Scientist: An aspartate on a helix, with more aspartates close on either side, marks this site on endoribonuclease L-PSP from Coriobacteriia. The binder is an antibody Fv, numbered sequentially along each chain.

Target: MKYSINAALAPEALGPYSQGTTAGRLVFAAGQVAVREDDPSRLVDGGITEQTERVIQIVSVLLAEAGCTLADVAQTTVYLADLDDLDAMNEVYGRHFVTPAPARSVVEVARLPLGALVEMDCVACR

Starting design: VH: EVQLVESGGGLVQPGGSLRLSCAASGFTISRRGMSWVRQAPGKGLEWVSVIHYDGRIYYADSVKGRFTISRHNSKNTLYLQMNSLRAEDTAVYYCARGRKSLRVWGQGTTVTVSS VL: DIVMTQSPSFLSASVGDRVTITCRASQGDEYNDVAWYQQKPGKAPKLLIYAVKILQSGVPSRFSGSGSGTEFTLTISSLQPEDFATYYCQQFDDNNRLTFGQGTKLEIK

This is the structural model for those sequences.
Amino acid sequence: MKYSINAALAPEALGPYSQGTTAGRLVFAAGQVAVREDDPSRLVDGGITEQTERVIQIVSVLLAEAGCTLADVAQTTVYLADLDDLDAMNEVYGRHFVTPAPARSVVEVARLPLGALVEMDCVACR
Amino acid sequence: EVQLVESGGGLVQPGGSLRLSCAASGFTISRRGMSWVRQAPGKGLEWVSVIHYDGRIYYADSVKGRFTISRHNSKNTLYLQMNSLRAEDTAVYYCARGRKSLRVWGQGTTVTVSS
Amino acid sequence: DIVMTQSPSFLSASVGDRVTITCRASQGDEYNDVAWYQQKPGKAPKLLIYAVKILQSGVPSRFSGSGSGTEFTLTISSLQPEDFATYYCQQFDDNNRLTFGQGTKLEIK
Repeated sequence: MKYSINAALAPEALGPYSQGTTAGRLVFAAGQVAVREDDPSRLVDGGITEQTERVIQIVSVLLAEAGCTLADVAQTTVYLADLDDLDAMNEVYGRHFVTPAPARSVVEVARLPLGALVEMDCVACR
Repeated sequence: EVQLVESGGGLVQPGGSLRLSCAASGFTISRRGMSWVRQAPGKGLEWVSVIHYDGRIYYADSVKGRFTISRHNSKNTLYLQMNSLRAEDTAVYYCARGRKSLRVWGQGTTVTVSS
Repeated sequence: DIVMTQSPSFLSASVGDRVTITCRASQGDEYNDVAWYQQKPGKAPKLLIYAVKILQSGVPSRFSGSGSGTEFTLTISSLQPEDFATYYCQQFDDNNRLTFGQGTKLEIK
């Protein structure tokens, strides 16, 4: 049975999708960009470091609604506007996703919403 | 340390050929976009070509059909084969890492095309 | 084909001045793939700003970028003696081409 995640402290889903879903033991977080808490039409100030921190913070909020932490994440997908931001993104990412780390794909995309530098989705297991 | 070092520049007659090399260290070139940019004496920057990590290649119209970008992954080296050279190809040639923006640059190698 | 036009082509200013360089694209870029570079005589260019406004690592905070659509601006908030250089804007377009502006030479009085 599929259920939606509705976390009050995460950005509202502005479209035909859920912030996340659960299906049995699996928890899916929708892809997140680094929007401001006080104004989700805008990104946080700063570059790849600040945006990666904010994206992971939002994902943490979504996972907590389903009873998970970042340690429960089995898979992430990271979308970068520029692969030359990979090392700086990894520095932040590695502080949050400790061993055993999730399986991961990183790709360079043509564009991200709001001109974001990074977007991330994940699958966790509860 | 990330570094790019160009070589292979020199004096060549019109109609001639030259191959430029760019040796990369501190990163793996097959995992990045790599570009060539040139600058004629006293002039601005002109993008020449890019090879992306997935192998897609693009050229400026001014060099298409005459120049070929390539890489040798085990040597971690980018190349620019320049054929049918013209006087207007006279420039300093830079290799750079990037596709959308060019974040790391070499020091350049000079190509002079004259009789 | 996209043309990037910088203004002014030449600029003379004093240490401490606020300096603004403008770059106009002949066609709009909805996704704002614009970068700014500094080049000192005899040296390779150096990236200052990418994605319109994102400061490259190691670049002093007195540099900033802004703009959207067809008009983009590089600002130096308090000019320093080491800022003597030529500045280039650059757009990455939907045809996977990079186009540079013609350059702005900044001379410090």

Colleague: That aspartate is target D84, initially salt-bridged to VH R32 and R97. All structures and outcomes here are computed predictions, untested by experiment.

Scientist: What happens in a round combining VH R31E, R32Y and K100R with VL D94E?

Colleague: The modelled interface deteriorates. In the baseline, VH R31 grazes target L83, VH R32 pairs with target D84, VH K100 hydrogen-bonds to the target backbone at A81, V109 and A110, and VL D94 pairs with target R111. Removing positive charge near an acidic patch may hurt, but the variant has no reliable placement to confirm that.

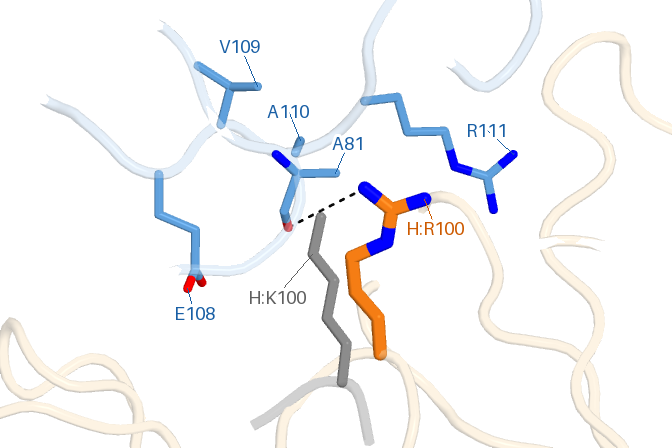
VH K100R near target A81, V109 and A110, with the old side chain gray, the new one orange and target residues blue. Here and below, any dashes link polar atoms that lie close in one sampled model; a bond that most other predictions lack is treated as absent in the text.

Scientist: What about VH Y53N and R99M?

Colleague: Predicted affinity decreases. VH Y53 rests against target L83, and VH R99 salt-bridges target E108. The new contacts are uncertain, but asparagine offers less nonpolar surface and methionine has no charge.

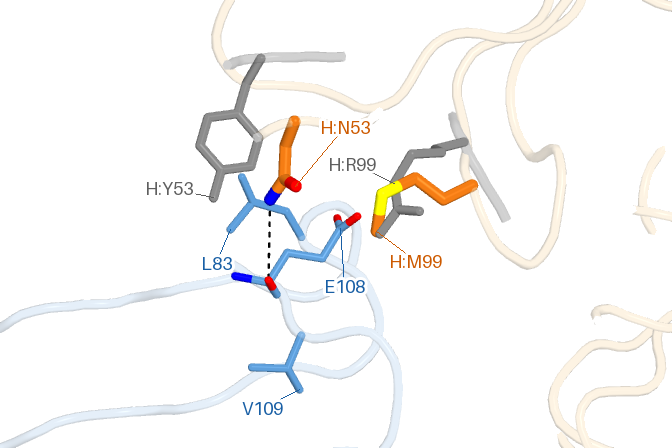
VH R99M and Y53N with target L83, E108 and V109.

Scientist: And VH S101N with R103L?

Colleague: The predicted effect is strongly negative. VH S101 hydrogen-bonds to target D82, while VH R103 bridges target D82 and D85 and lies against D84. Leucine cannot replace those salt bridges, a plausible cause, though the variant's position is unresolved.

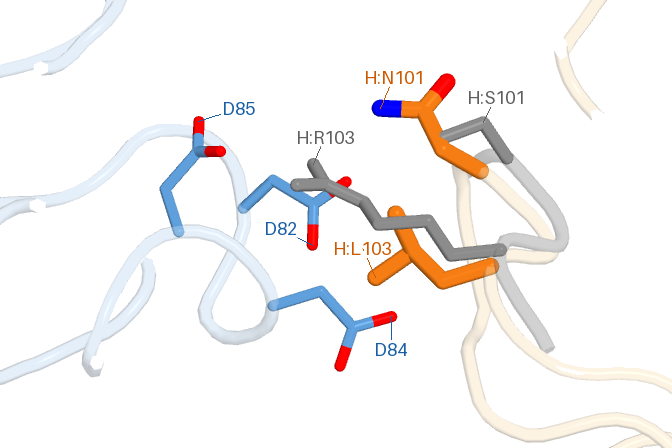
VH R103L and S101N, overlaid on the earlier design's pose, with target D82, D84 and D85.

Scientist: How do VH R97K and G98P fare with VL Y31D and Y50R?

Colleague: The modelled interface deteriorates sharply, leaving no dependable arrangement. In the baseline, VH R97 pairs with target D84 and VH G98 just reaches it. VL Y31 leans on target R111, and VL Y50, a framework residue, hydrogen-bonds to target D85. Proline might distort CDR-H3, and losing both aromatic rings could also matter.

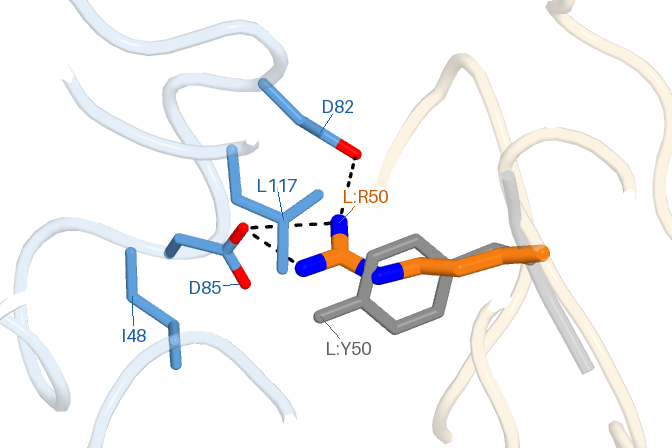
VL Y50R with target I48, D82, D85 and L117.

Scientist: Suppose VH R97K comes with VH T28I instead?

Colleague: Predicted affinity is essentially unchanged, so the baseline stays. VH K97 pairs with target D87 instead of D84, and VH R32 loses its bridge to D84 too. VH position 28 makes no lasting contact either way. The neighbouring aspartate may offer compensation.

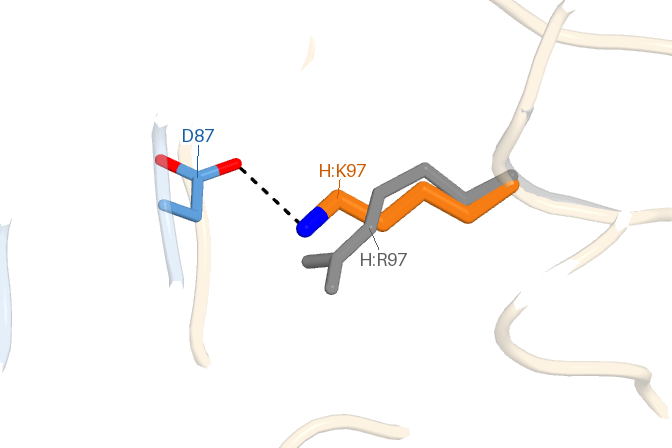
VH R97K with target D87, the old binder overlaid on the new pose.

Scientist: What comes of VH G98N and VL Y50E?

Colleague: The predicted effect is negative. Asparagine adds bulk where glycine skims target D84, and glutamate replaces the tyrosine bonded to target D85. Crowding and charge repulsion are reasonable guesses, as the new geometry is uncertain.

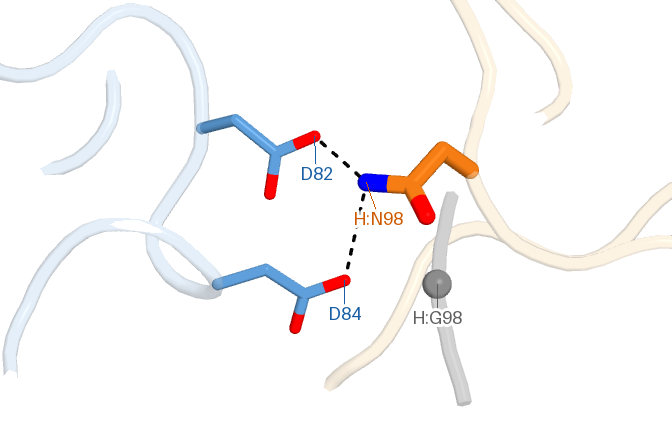
VH G98N with target D82 and D84.

Scientist: And VL D29R with D94Y?

Colleague: The modelled interface holds about level, and neither edit is kept. VL position 29 has no stable contact before or after, while VL Y94 gives up the salt bridge to target R111. That bridge appears dispensable, at least in this pairing.

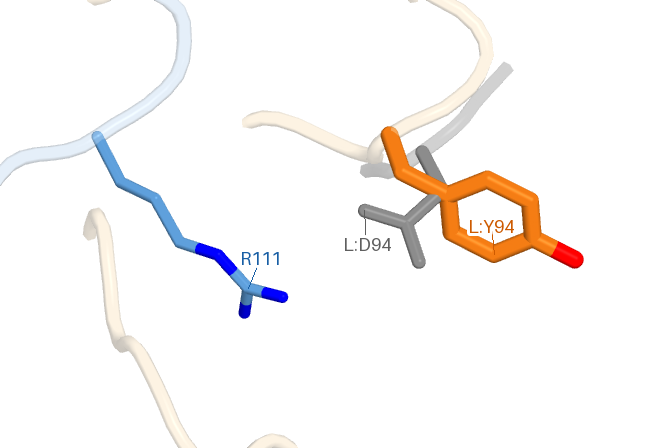
VL D94Y with target R111.

Scientist: What about VH R32Y, K100R and S101R with VL Y31F?

Colleague: Predicted affinity decreases. The VH edits replace the partners of target D84, the backbone around A110, and D82, while the VL edit takes a hydroxyl from the ring beside target R111. Arginines may fit poorly where lysine and serine made hydrogen bonds, but no trustworthy structure settles it.

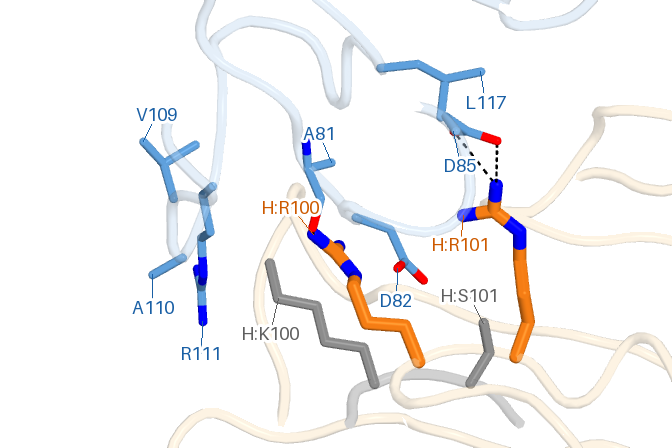
VH K100R and S101R with target A81, D82, D85, V109 and A110.

Scientist: How does a round of VH H52Y and VL D93S turn out?

Colleague: Its predicted effect is negative. Neither original residue consistently touches the target, and the variant cannot be placed with confidence, so contacts do not explain this.

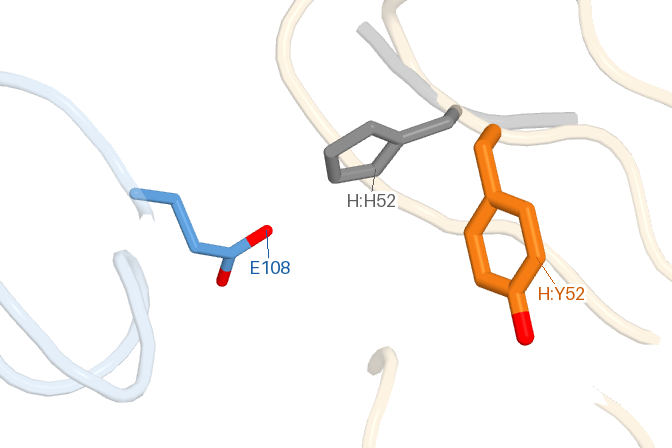
VH H52Y with target E108.

Scientist: And VL D33S with Q56H?

Colleague: The modelled interface improves, and this becomes the baseline. Neither position holds a contact before or after, and VL Y31 stops resting on target R111, so the contacts give no clear reason. Removing a negative charge may suit this acidic site.

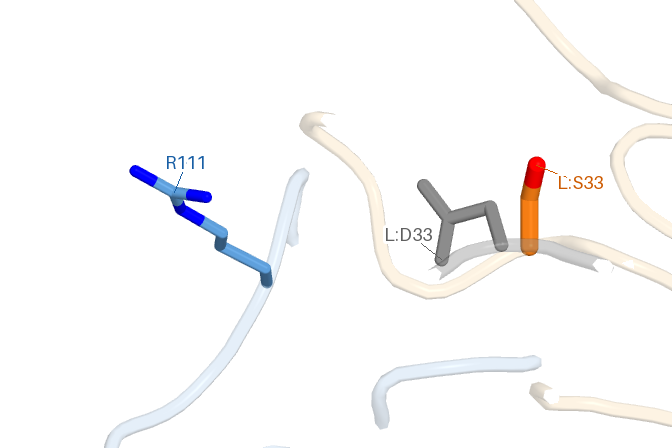
VL D33S with target R111.

Scientist: From there, what do VH R31E, H52R and R97K do with VL F92L?

Colleague: Predicted affinity increases, and all four are carried forward. VH H52 only brushes target E108, whereas R52 forms a salt bridge with it. VH K97 keeps the bridge to target D84 without arginine's packing, and VH R103 loses a hydrogen bond to that residue's backbone. VH position 31 still grazes target L83, and VL position 92 has no steady partner. The new bridge may help, but no edit is isolated.

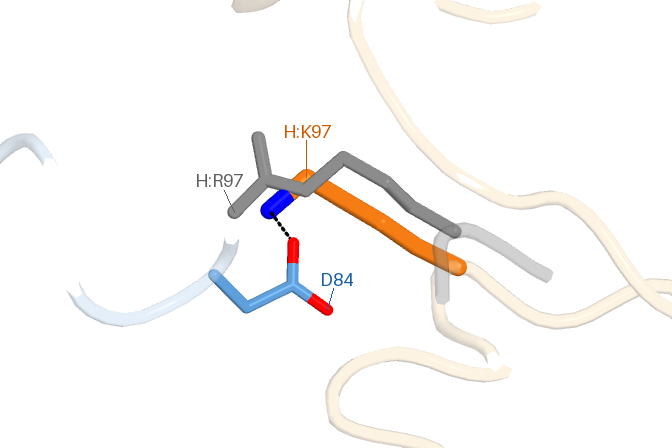
VH R97K with target D84.

Scientist: What follows from VH R99Y and K100Y?

Colleague: A large decrease in predicted affinity. Tyrosine cannot reproduce the salt bridge from VH R99 to target E108, and probably cannot match the ammonium group of VH K100 against the target backbone at A81, V109 and A110. Where the rings would sit is unclear.

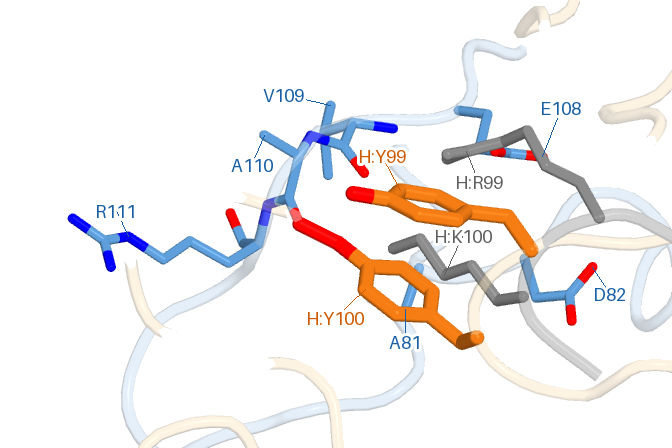
VH K100Y and R99Y with target A81, E108, V109 and A110.

Scientist: And VH G98R with S101H?

Colleague: The modelled interface deteriorates greatly. Both edits enlarge small residues, the glycine beside target D84 and the serine bonded to target D82. No convincing pose emerges, but crowding may outweigh the added positive charge.

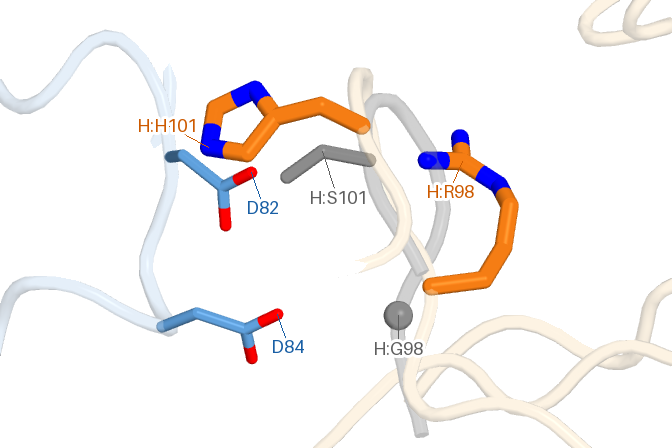
VH G98R and S101H with target D82 and D84.

Scientist: What about VH T28I with VL D93S?

Colleague: The predicted effect is positive, and both join the baseline. Neither position engages the target steadily before or after, and VH R52 loses its bridge to target E108, so contacts leave the gain unexplained. Each edit appears earlier without a gain, suggesting that the accompanying changes matter.

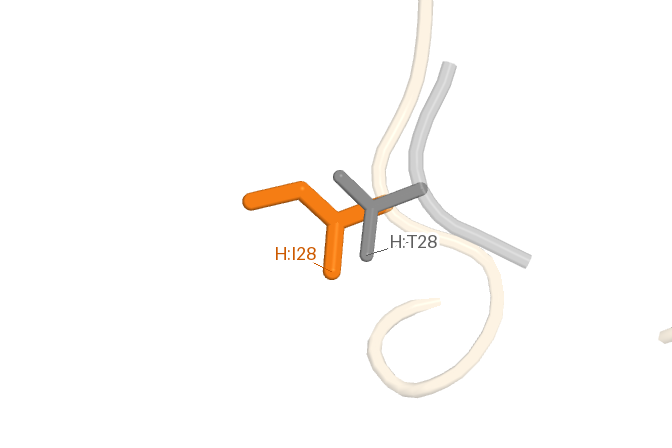
VH T28I, with no target residue near enough to draw.

Scientist: Which design is best overall?

Colleague: This baseline, with VH T28I, R31E, H52R and R97K plus VL D33S, Q56H, F92L and D93S. Its modelled interface is confidently placed and far better than the starting one.

Final design: VH: EVQLVESGGGLVQPGGSLRLSCAASGFIISERGMSWVRQAPGKGLEWVSVIRYDGRIYYADSVKGRFTISRHNSKNTLYLQMNSLRAEDTAVYYCAKGRKSLRVWGQGTTVTVSS VL: DIVMTQSPSFLSASVGDRVTITCRASQGDEYNSVAWYQQKPGKAPKLLIYAVKILHSGVPSRFSGSGSGTEFTLTISSLQPEDFATYYCQQLSDNNRLTFGQGTKLEIK

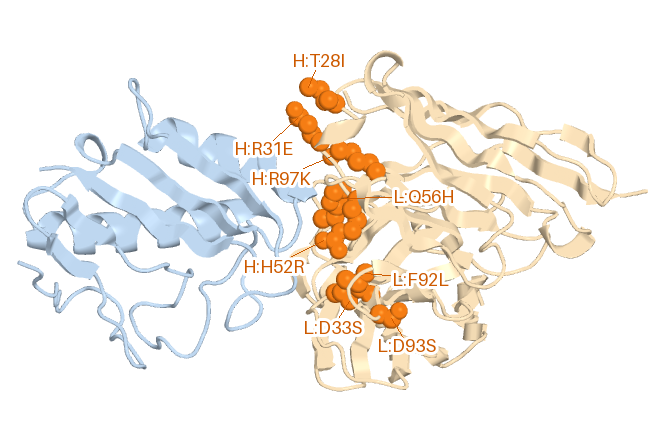
The whole final complex, with the target pale blue, the binder pale orange and side chains that differ from the start as orange spheres.

Scientist: So what does this target want from a binder?

Colleague: The predictions favor positive side chains facing its acids: VH K97 at target D84, VH R103 at D82 and D85, VH R99 at E108, and VH R32 at D87. They also favor lysine at VH 100 for the target backbone, serine at VH 101 for target D82, and glycine at VH 98.

Around that core, tyrosines at VH 53 and VL 50 cover target L83 and D85 respectively, and nonpolar VL I54 meets target G47 and L117. VL residues 29 to 32 and N95 line the target loop at A110, R111 and G115.

Because the edits come in groups, individual preferences remain inferences. Still, the predictions argue against stripping charge from CDR-H3, enlarging its small residues or replacing those tyrosines. They favor keeping the core's chemistry while varying the positions around it.